# Shaping a minibinder against a Sel1 repeat family protein

The starting design is a 66-residue minibinder that lays two helices and a trailing loop against its target, a Sel1 repeat family protein.

Target sequence: MSKFGILTKYIPMIQTDSFGEWVIDKENDGTPEHPIQMPFVRYSEMVSNFIDDVYTFEESNKDMELTRYGDILKENGLEWGTDSMKDADVSSLNAQCVLALLMGAVRAERFCDGVLLDFFKSGYILKWLERLQNIE

Starting design: MTDEEILELAKKLALKHYNFLYESFYILGVPDAGKALSKFFDSIAPEFEIVDKYLDDDPRYLSYFR

Backbone model:
């Protein structure tokens, strides 16, 4: 398996599989019988496995310092935010910065349900993985 | 920032996220939350980044985010 194969293996799956769907319980009214529940995204098994593998890659490659994804983005003229990350010209980015885009997308979901779904549905996860594969 | 200041910021941000979701889906009934969600995230991403640097070091934060 190539150096980035744990992540780039998802390229064909992203092109054929669904990513997730919003779950909204419209019967929530705040009573004990129907407590208020936040809408959330039910991610597919493929996306859940991808998330786990991003964290596995980070843990196995501490020299790439991917916990500093925000700083890595800034060093490359980007910032942690959907507009900047989507607008990135990946053809000029090295592997560390592309990995920082992936980590940044995964970390954003931790704070804001559905941001990762948007990155998947808009085609940016695939775009970043394809760049990572071409760097090899 | 002190640990207490980081925790209070985390609570504030979690509440903002909850209110955004509640307003969007239950009050306004927005059929496409994706674009609005991206704008919401971008409006407070610097504050999320501050909290994220300390997230794994403080288990009290885990109850506020996924």
């Amino acid at each position: 398996m190539s150096k980035f194969g744990i992540l780039t293996k998802y390229i064909p799956m992203i092109q054929t599989d669904s990513f997730g769907e919003w779950v909204i319980d419209k019967e929530n009214d705040g009573t004990p019988e129907h407590p208020i529940q936040m809408p959330f995204v039910r991610y597919s098994e493929m996306v859940s496995n991808f998330i786990d593998d991003v964290y596995t890659f980070e843990e196995s490659n501490k020299d790439m310092e991917l916990t500093r994804y925000g700083d890595i983005l800034k060093e490359n003229g980007l910032e942690w935010g959907t507009d900047s990350m989507k607008d990135a010209d990946v053809s000029s980015l090295n592997a560390q910065c592309v990995l920082a885009l992936l980590m940044g997308a995964v970390r954003a979901e931790r704070f804001c349900d559905g941001v990762l779904l948007d990155f998947f549905k808009s085609g940016y996860i695939l775009k970043w993985l394809e760049r990572l594969q071409n760097i090899e | 920032m002190t640990d207490e200041e980081i925790l209070e910021l985390a609570k504030k941000l979690a509440l903002k996220h909850y209110n955004f979701l509640y307003e969007s889906f239950y009050i306004l009934g927005v059929p496409d939350a994706g674009k609005a969600l991206s704008k919401f995230f971008d409006s407070i991403a610097p504050e999320f980044e501050i909290v994220d640097k300390y997230l794994d070091d403080d288990p009290r934060y885990l109850s506020y985010f996924r």

The binder's first helix rests on target Trp22, Ile24, Met38 and Pro39. Its second runs past target Cys112, Trp80 and Phe111 toward a group of charged residues, and its loop reaches target Arg110. All structures and binding effects here are computed, not measured.

Each candidate makes one substitution in the template, meaning the best design so far.

## 1. F41W

Is the F41W candidate's predicted binding stronger or weaker? Far weaker. In the second helix, binder Phe41 nestles among target Trp80, Ala108, Cys112 and Val115. With tryptophan, no reliable bound arrangement emerges, so we can only infer that the larger ring overfills this space.

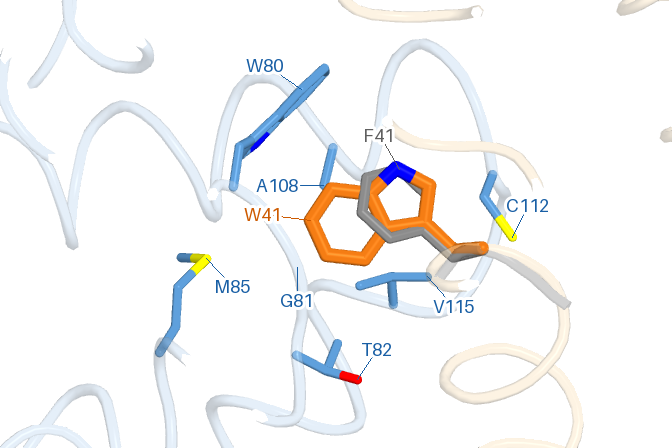
F41W, with the old side chain gray, the new one orange, and target residues including Trp80, Ala108, Cys112 and Val115 blue. In every panel, a dashed line is a polar contact in that particular model; the text goes by what most predictions agree on, which may be fewer bonds.

## 2. F48Y

Is modelled binding gained or reduced with F48Y? Neither; it is about unchanged. Either ring at this second-helix position lies against target Trp80 and Phe111. Tyrosine adds a hydrogen bond to the Phe111 backbone, but binder Lys53 loses its salt bridge to target Asp71, perhaps offsetting it. The template keeps Phe48.

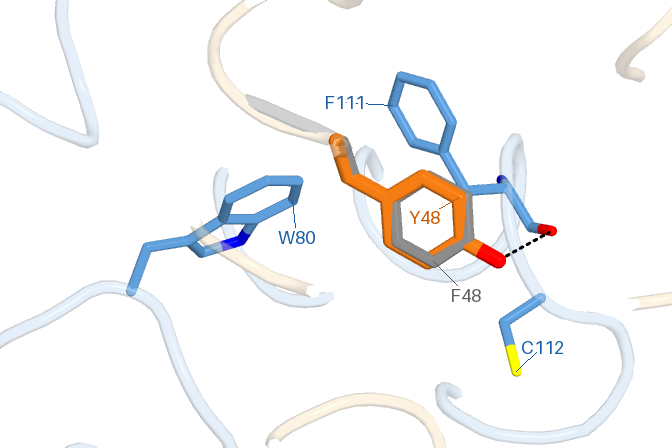
F48Y beside target Trp80, Phe111 and Cys112.

## 3. L55P

How would you summarise the predicted effect of L55P? Greatly reduced binding. Binder Leu55, in the loop, only grazes target Phe111, and the proline candidate cannot be placed with confidence. So slight a contact explains little; proline may instead distort the backbone just past the second helix.

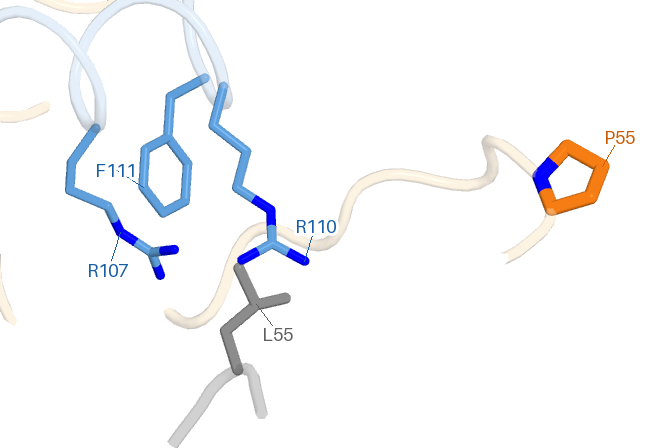
L55P laid onto the template's pose, near target Arg107, Arg110 and Phe111.

## 4. K53F

True or false: relative to the template, K53F is expected to favor binding? False; it is strongly disfavored. Binder Lys53, late in the second helix, forms a salt bridge with target Asp71. Phenylalanine offers no charge to pair, which may contribute, but the candidate yields no dependable pose to inspect.

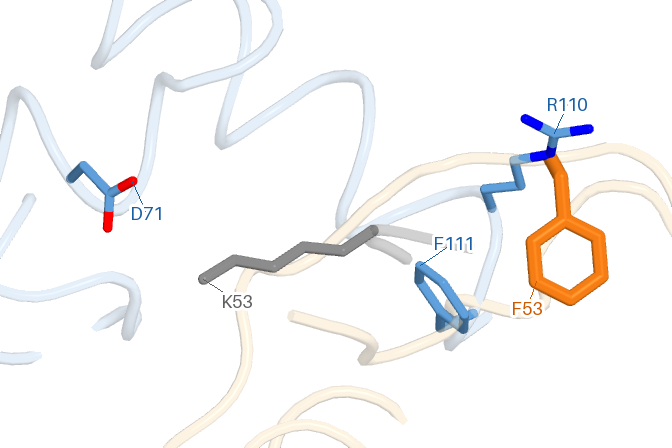
K53F laid onto the template's pose, near target Asp71, Arg110 and Phe111.

## 5. H17L

Would H17L be a step backward in predicted binding? No, more like standing still. Binder His17, in the first helix, touches target Cys112 and Asp113 and hydrogen-bonds to the backbone of Phe111 and Asp113. Leucine gives up those bonds and leans on target Met38 and Cys112, apparently an even trade. His17 stays.

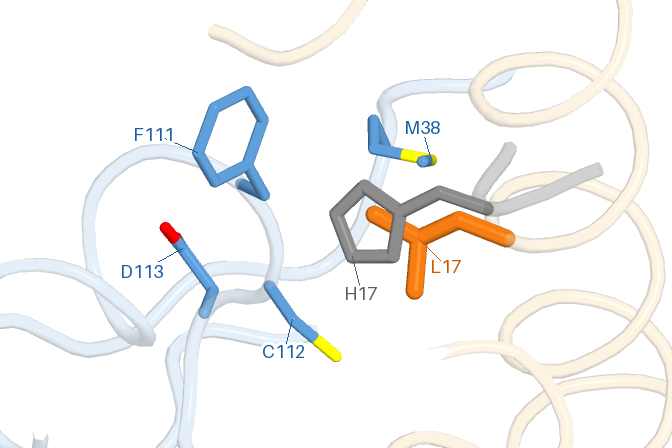
H17L among target Met38, Phe111, Cys112 and Asp113.

## 6. D56G

Which word fits the D56G candidate's computed binding, stronger or weaker? Stronger. In the binder's loop, Asp56 pairs with target Arg110. Glycine drops that salt bridge and merely brushes target Arg107, while binder Asp57 gains a bridge to Arg107. Glycine's flexibility may let the loop present its neighbour better. D56G enters the template.

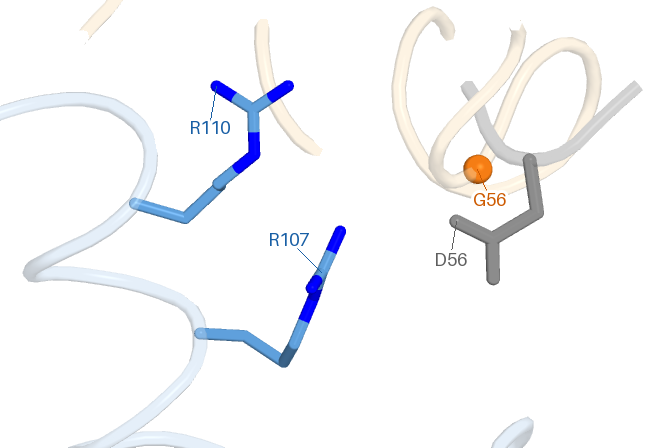
D56G near target Arg107 and Arg110.

## 7. L37T

Is predicted binding gained or reduced with L37T? Gained, by a wide margin. Binder Leu37, in the second helix, contacts target Cys112, Gly114 and Val115. Threonine keeps the latter two, meets target Trp22 and hydrogen-bonds to the Asp113 backbone; binder Ala33 also settles against Trp22. A compact polar side chain seems to suit this loop's exposed backbone. L37T is carried forward.

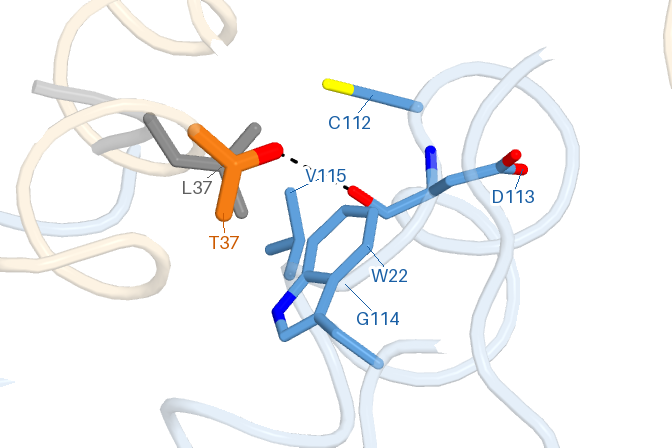
L37T with target Trp22 and Cys112 through Val115.

## 8. S38N

What, in brief, does S38N do to modelled binding? It leaves it essentially unaltered. Binder Ser38, in the second helix, touches target Thr82 and hydrogen-bonds to Asp118. Asparagine does both jobs, and its added packing against Asp118 brings no clear benefit. The template retains serine.

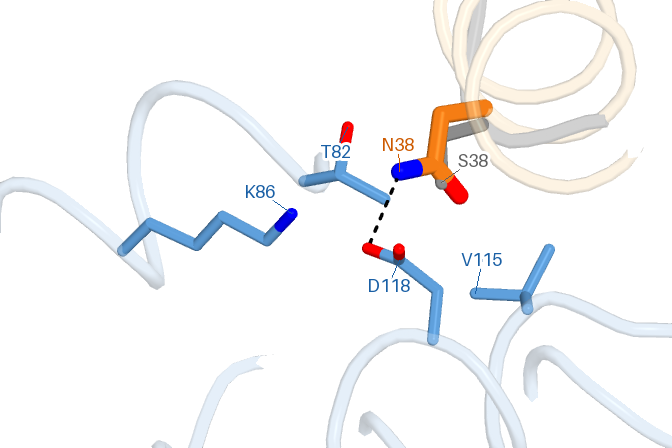
S38N near target Thr82, Lys86, Val115 and Asp118.

## 9. L21F

True or false: L21F would improve predicted binding? False; it makes it far worse. Binder Leu21, in the first helix, sits against target Trp22 and Met38. Phenylalanine reaches Pro39 and Asp113 as well, but binder His17 and Thr37 both lose their hydrogen bonds to the Asp113 backbone. The ring probably crowds its neighbours, at a cost the extra packing cannot repay.

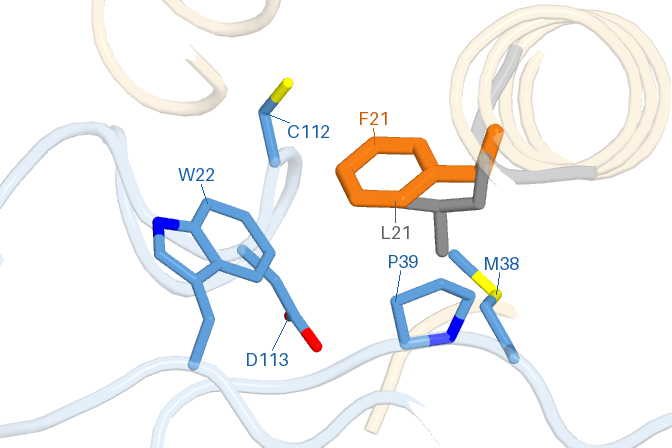
L21F among target Trp22, Met38, Pro39 and Asp113.

## 10. T37H

Would T37H set this binder back? Yes, computed binding worsens sharply. Like binder Thr37, histidine touches target Trp22 and bonds to the Asp113 backbone, but it rests on Cys112 and Asp113 in place of Gly114 and Val115. Binder Arg66 also loses its salt bridge to Asp113. The hydrogen bond alone appears insufficient without threonine's fit.

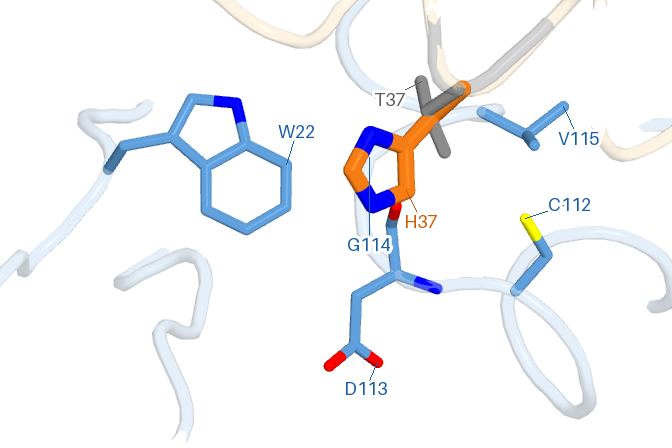
T37H with target Trp22 and Cys112 through Val115.

## 11. F40Y

Is the F40Y candidate expected to bind more strongly or more weakly? More weakly. Both rings contact target Cys112 from the second helix. With tyrosine, however, binder Thr37 loses its contact with target Trp22 and its bond to Asp113, suggesting that the added hydroxyl unsettles the nearby fit.

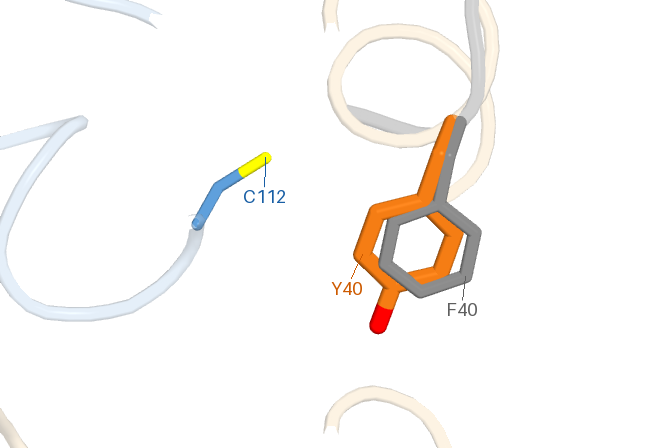
F40Y beside target Cys112.

## 12. H17W

Does H17W raise or reduce predicted binding? It reduces it. Tryptophan still covers target Cys112 and Asp113, but lacks binder His17's bond to the Asp113 backbone. Binder Thr37 loses its own bond there, and binder Leu21 parts from target Trp22. The bulky ring plausibly displaces them.

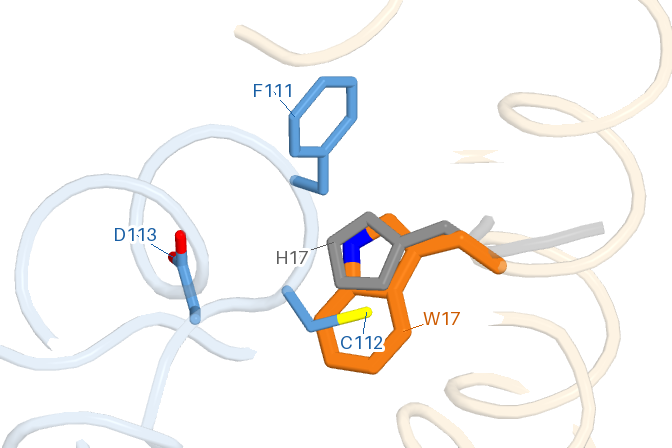
H17W beside target Phe111, Cys112 and Asp113.

## 13. H17N

How would you sum up the computed consequence of H17N? Reduced binding. Asparagine scarcely reaches target Phe111, Cys112 and Asp113, and His17's hydrogen bond disappears. Binder Thr37 again loses its bond to Asp113. Since leucine is tolerated, albeit in an earlier template, filling this space well may matter more than polarity.

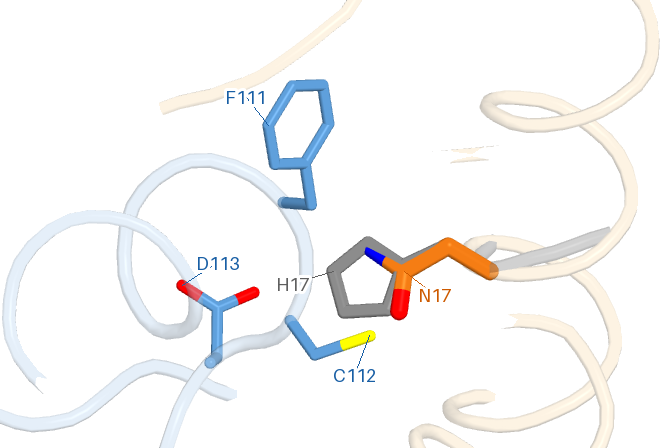
H17N beside target Phe111, Cys112 and Asp113.

## 14. F48L

True or false: compared with the template, F48L favors modelled binding? True. Leucine preserves binder Phe48's contacts with target Trp80 and Phe111. Binder Ala45 now meets Trp80, and binder Phe41 reaches target Gly81 and Thr82. The smaller side chain may let the second helix seat better, outweighing losses such as binder Val51's contact with Phe111. F48L joins the template.

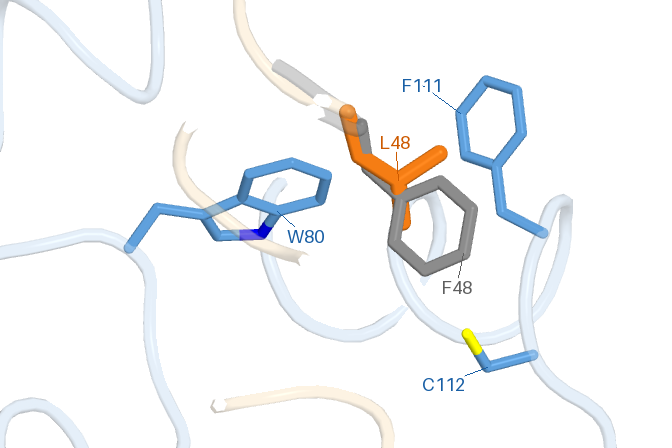
F48L beside target Trp80, Phe111 and Cys112.

## 15. F25N

Would F25N be a step backward? Yes, predicted binding falls steeply. Binder Phe25, in the first helix, spans target Trp22, Ile24 and Pro39, whereas asparagine touches only Pro39. Binder Tyr26 also loses its hold on Ile24, Pro39 and the target's Gln37 backbone. This nonpolar patch seems to need a broad hydrophobic partner.

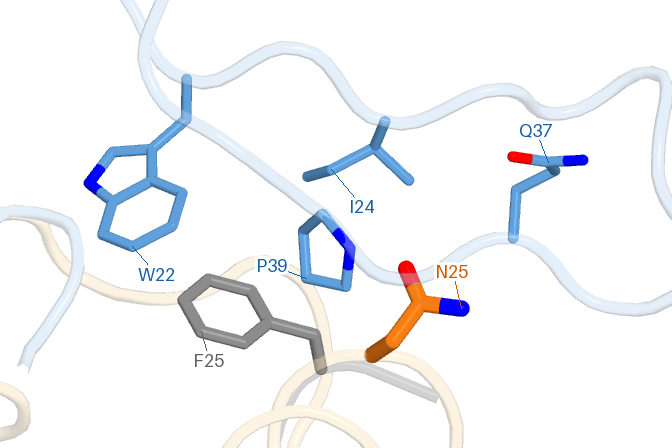
F25N among target Trp22, Ile24, Gln37 and Pro39.

## 16. A45Q

Stronger or weaker: which describes the A45Q candidate's predicted binding? Much weaker. Binder Ala45, in the second helix, contacts target Trp80, and so does glutamine, while binder Tyr61 loses touch with target Phe111. These contacts hardly explain so large a drop, though a longer side chain might prop the helix away.

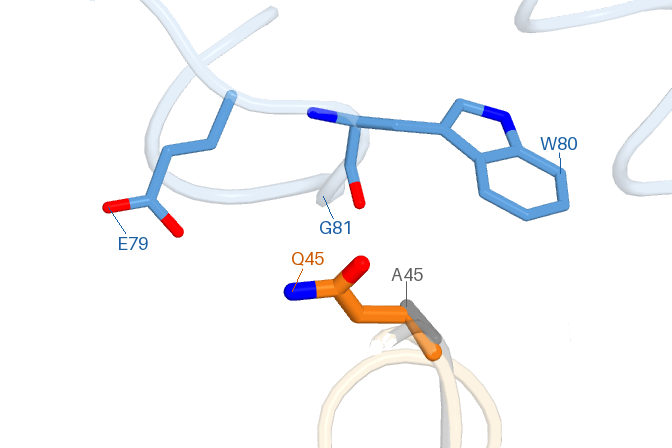
A45Q near target Glu79, Trp80 and Gly81.

## What this target wants

The best design combines L37T+F48L+D56G. It is predicted to bind far better than the starting design, and its interface is modelled with confidence.

Final design: MTDEEILELAKKLALKHYNFLYESFYILGVPDAGKATSKFFDSIAPELEIVDKYLGDDPRYLSYFR

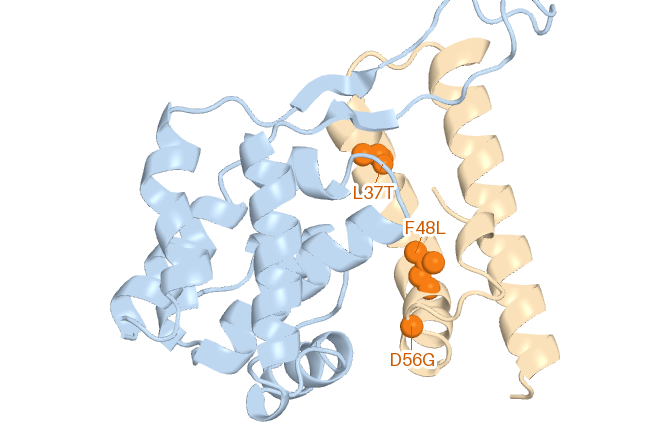
The whole final complex, with the target pale blue, the binder pale orange, and the side chains changed by L37T+F48L+D56G as orange spheres.

The predictions favor hydrophobic side chains of well-matched size. On the binder's first helix, Leu21, Phe25 and Tyr26 cover the patch around target Trp22 and Pro39. On the second, Phe41, a small Ala45 and Leu48 line up against target Trp80, while Phe40 meets target Cys112.

They also favor precisely placed polar groups. A compact Thr37 and a medium-sized His17 on the binder both bond to the target's Asp113 backbone, and either serine or asparagine at binder position 38 serves target Asp118. Binder Lys53 and Asp57 complement target Asp71 and Arg107 respectively, with glycine preferred over aspartate at binder position 56.

On the binder, the predictions argue against extra bulk at positions 17, 21, 37, 40, 41 and 45, asparagine at 17 or 25, phenylalanine at 53 and proline at 55. An added contact is best judged by what happens to its neighbours.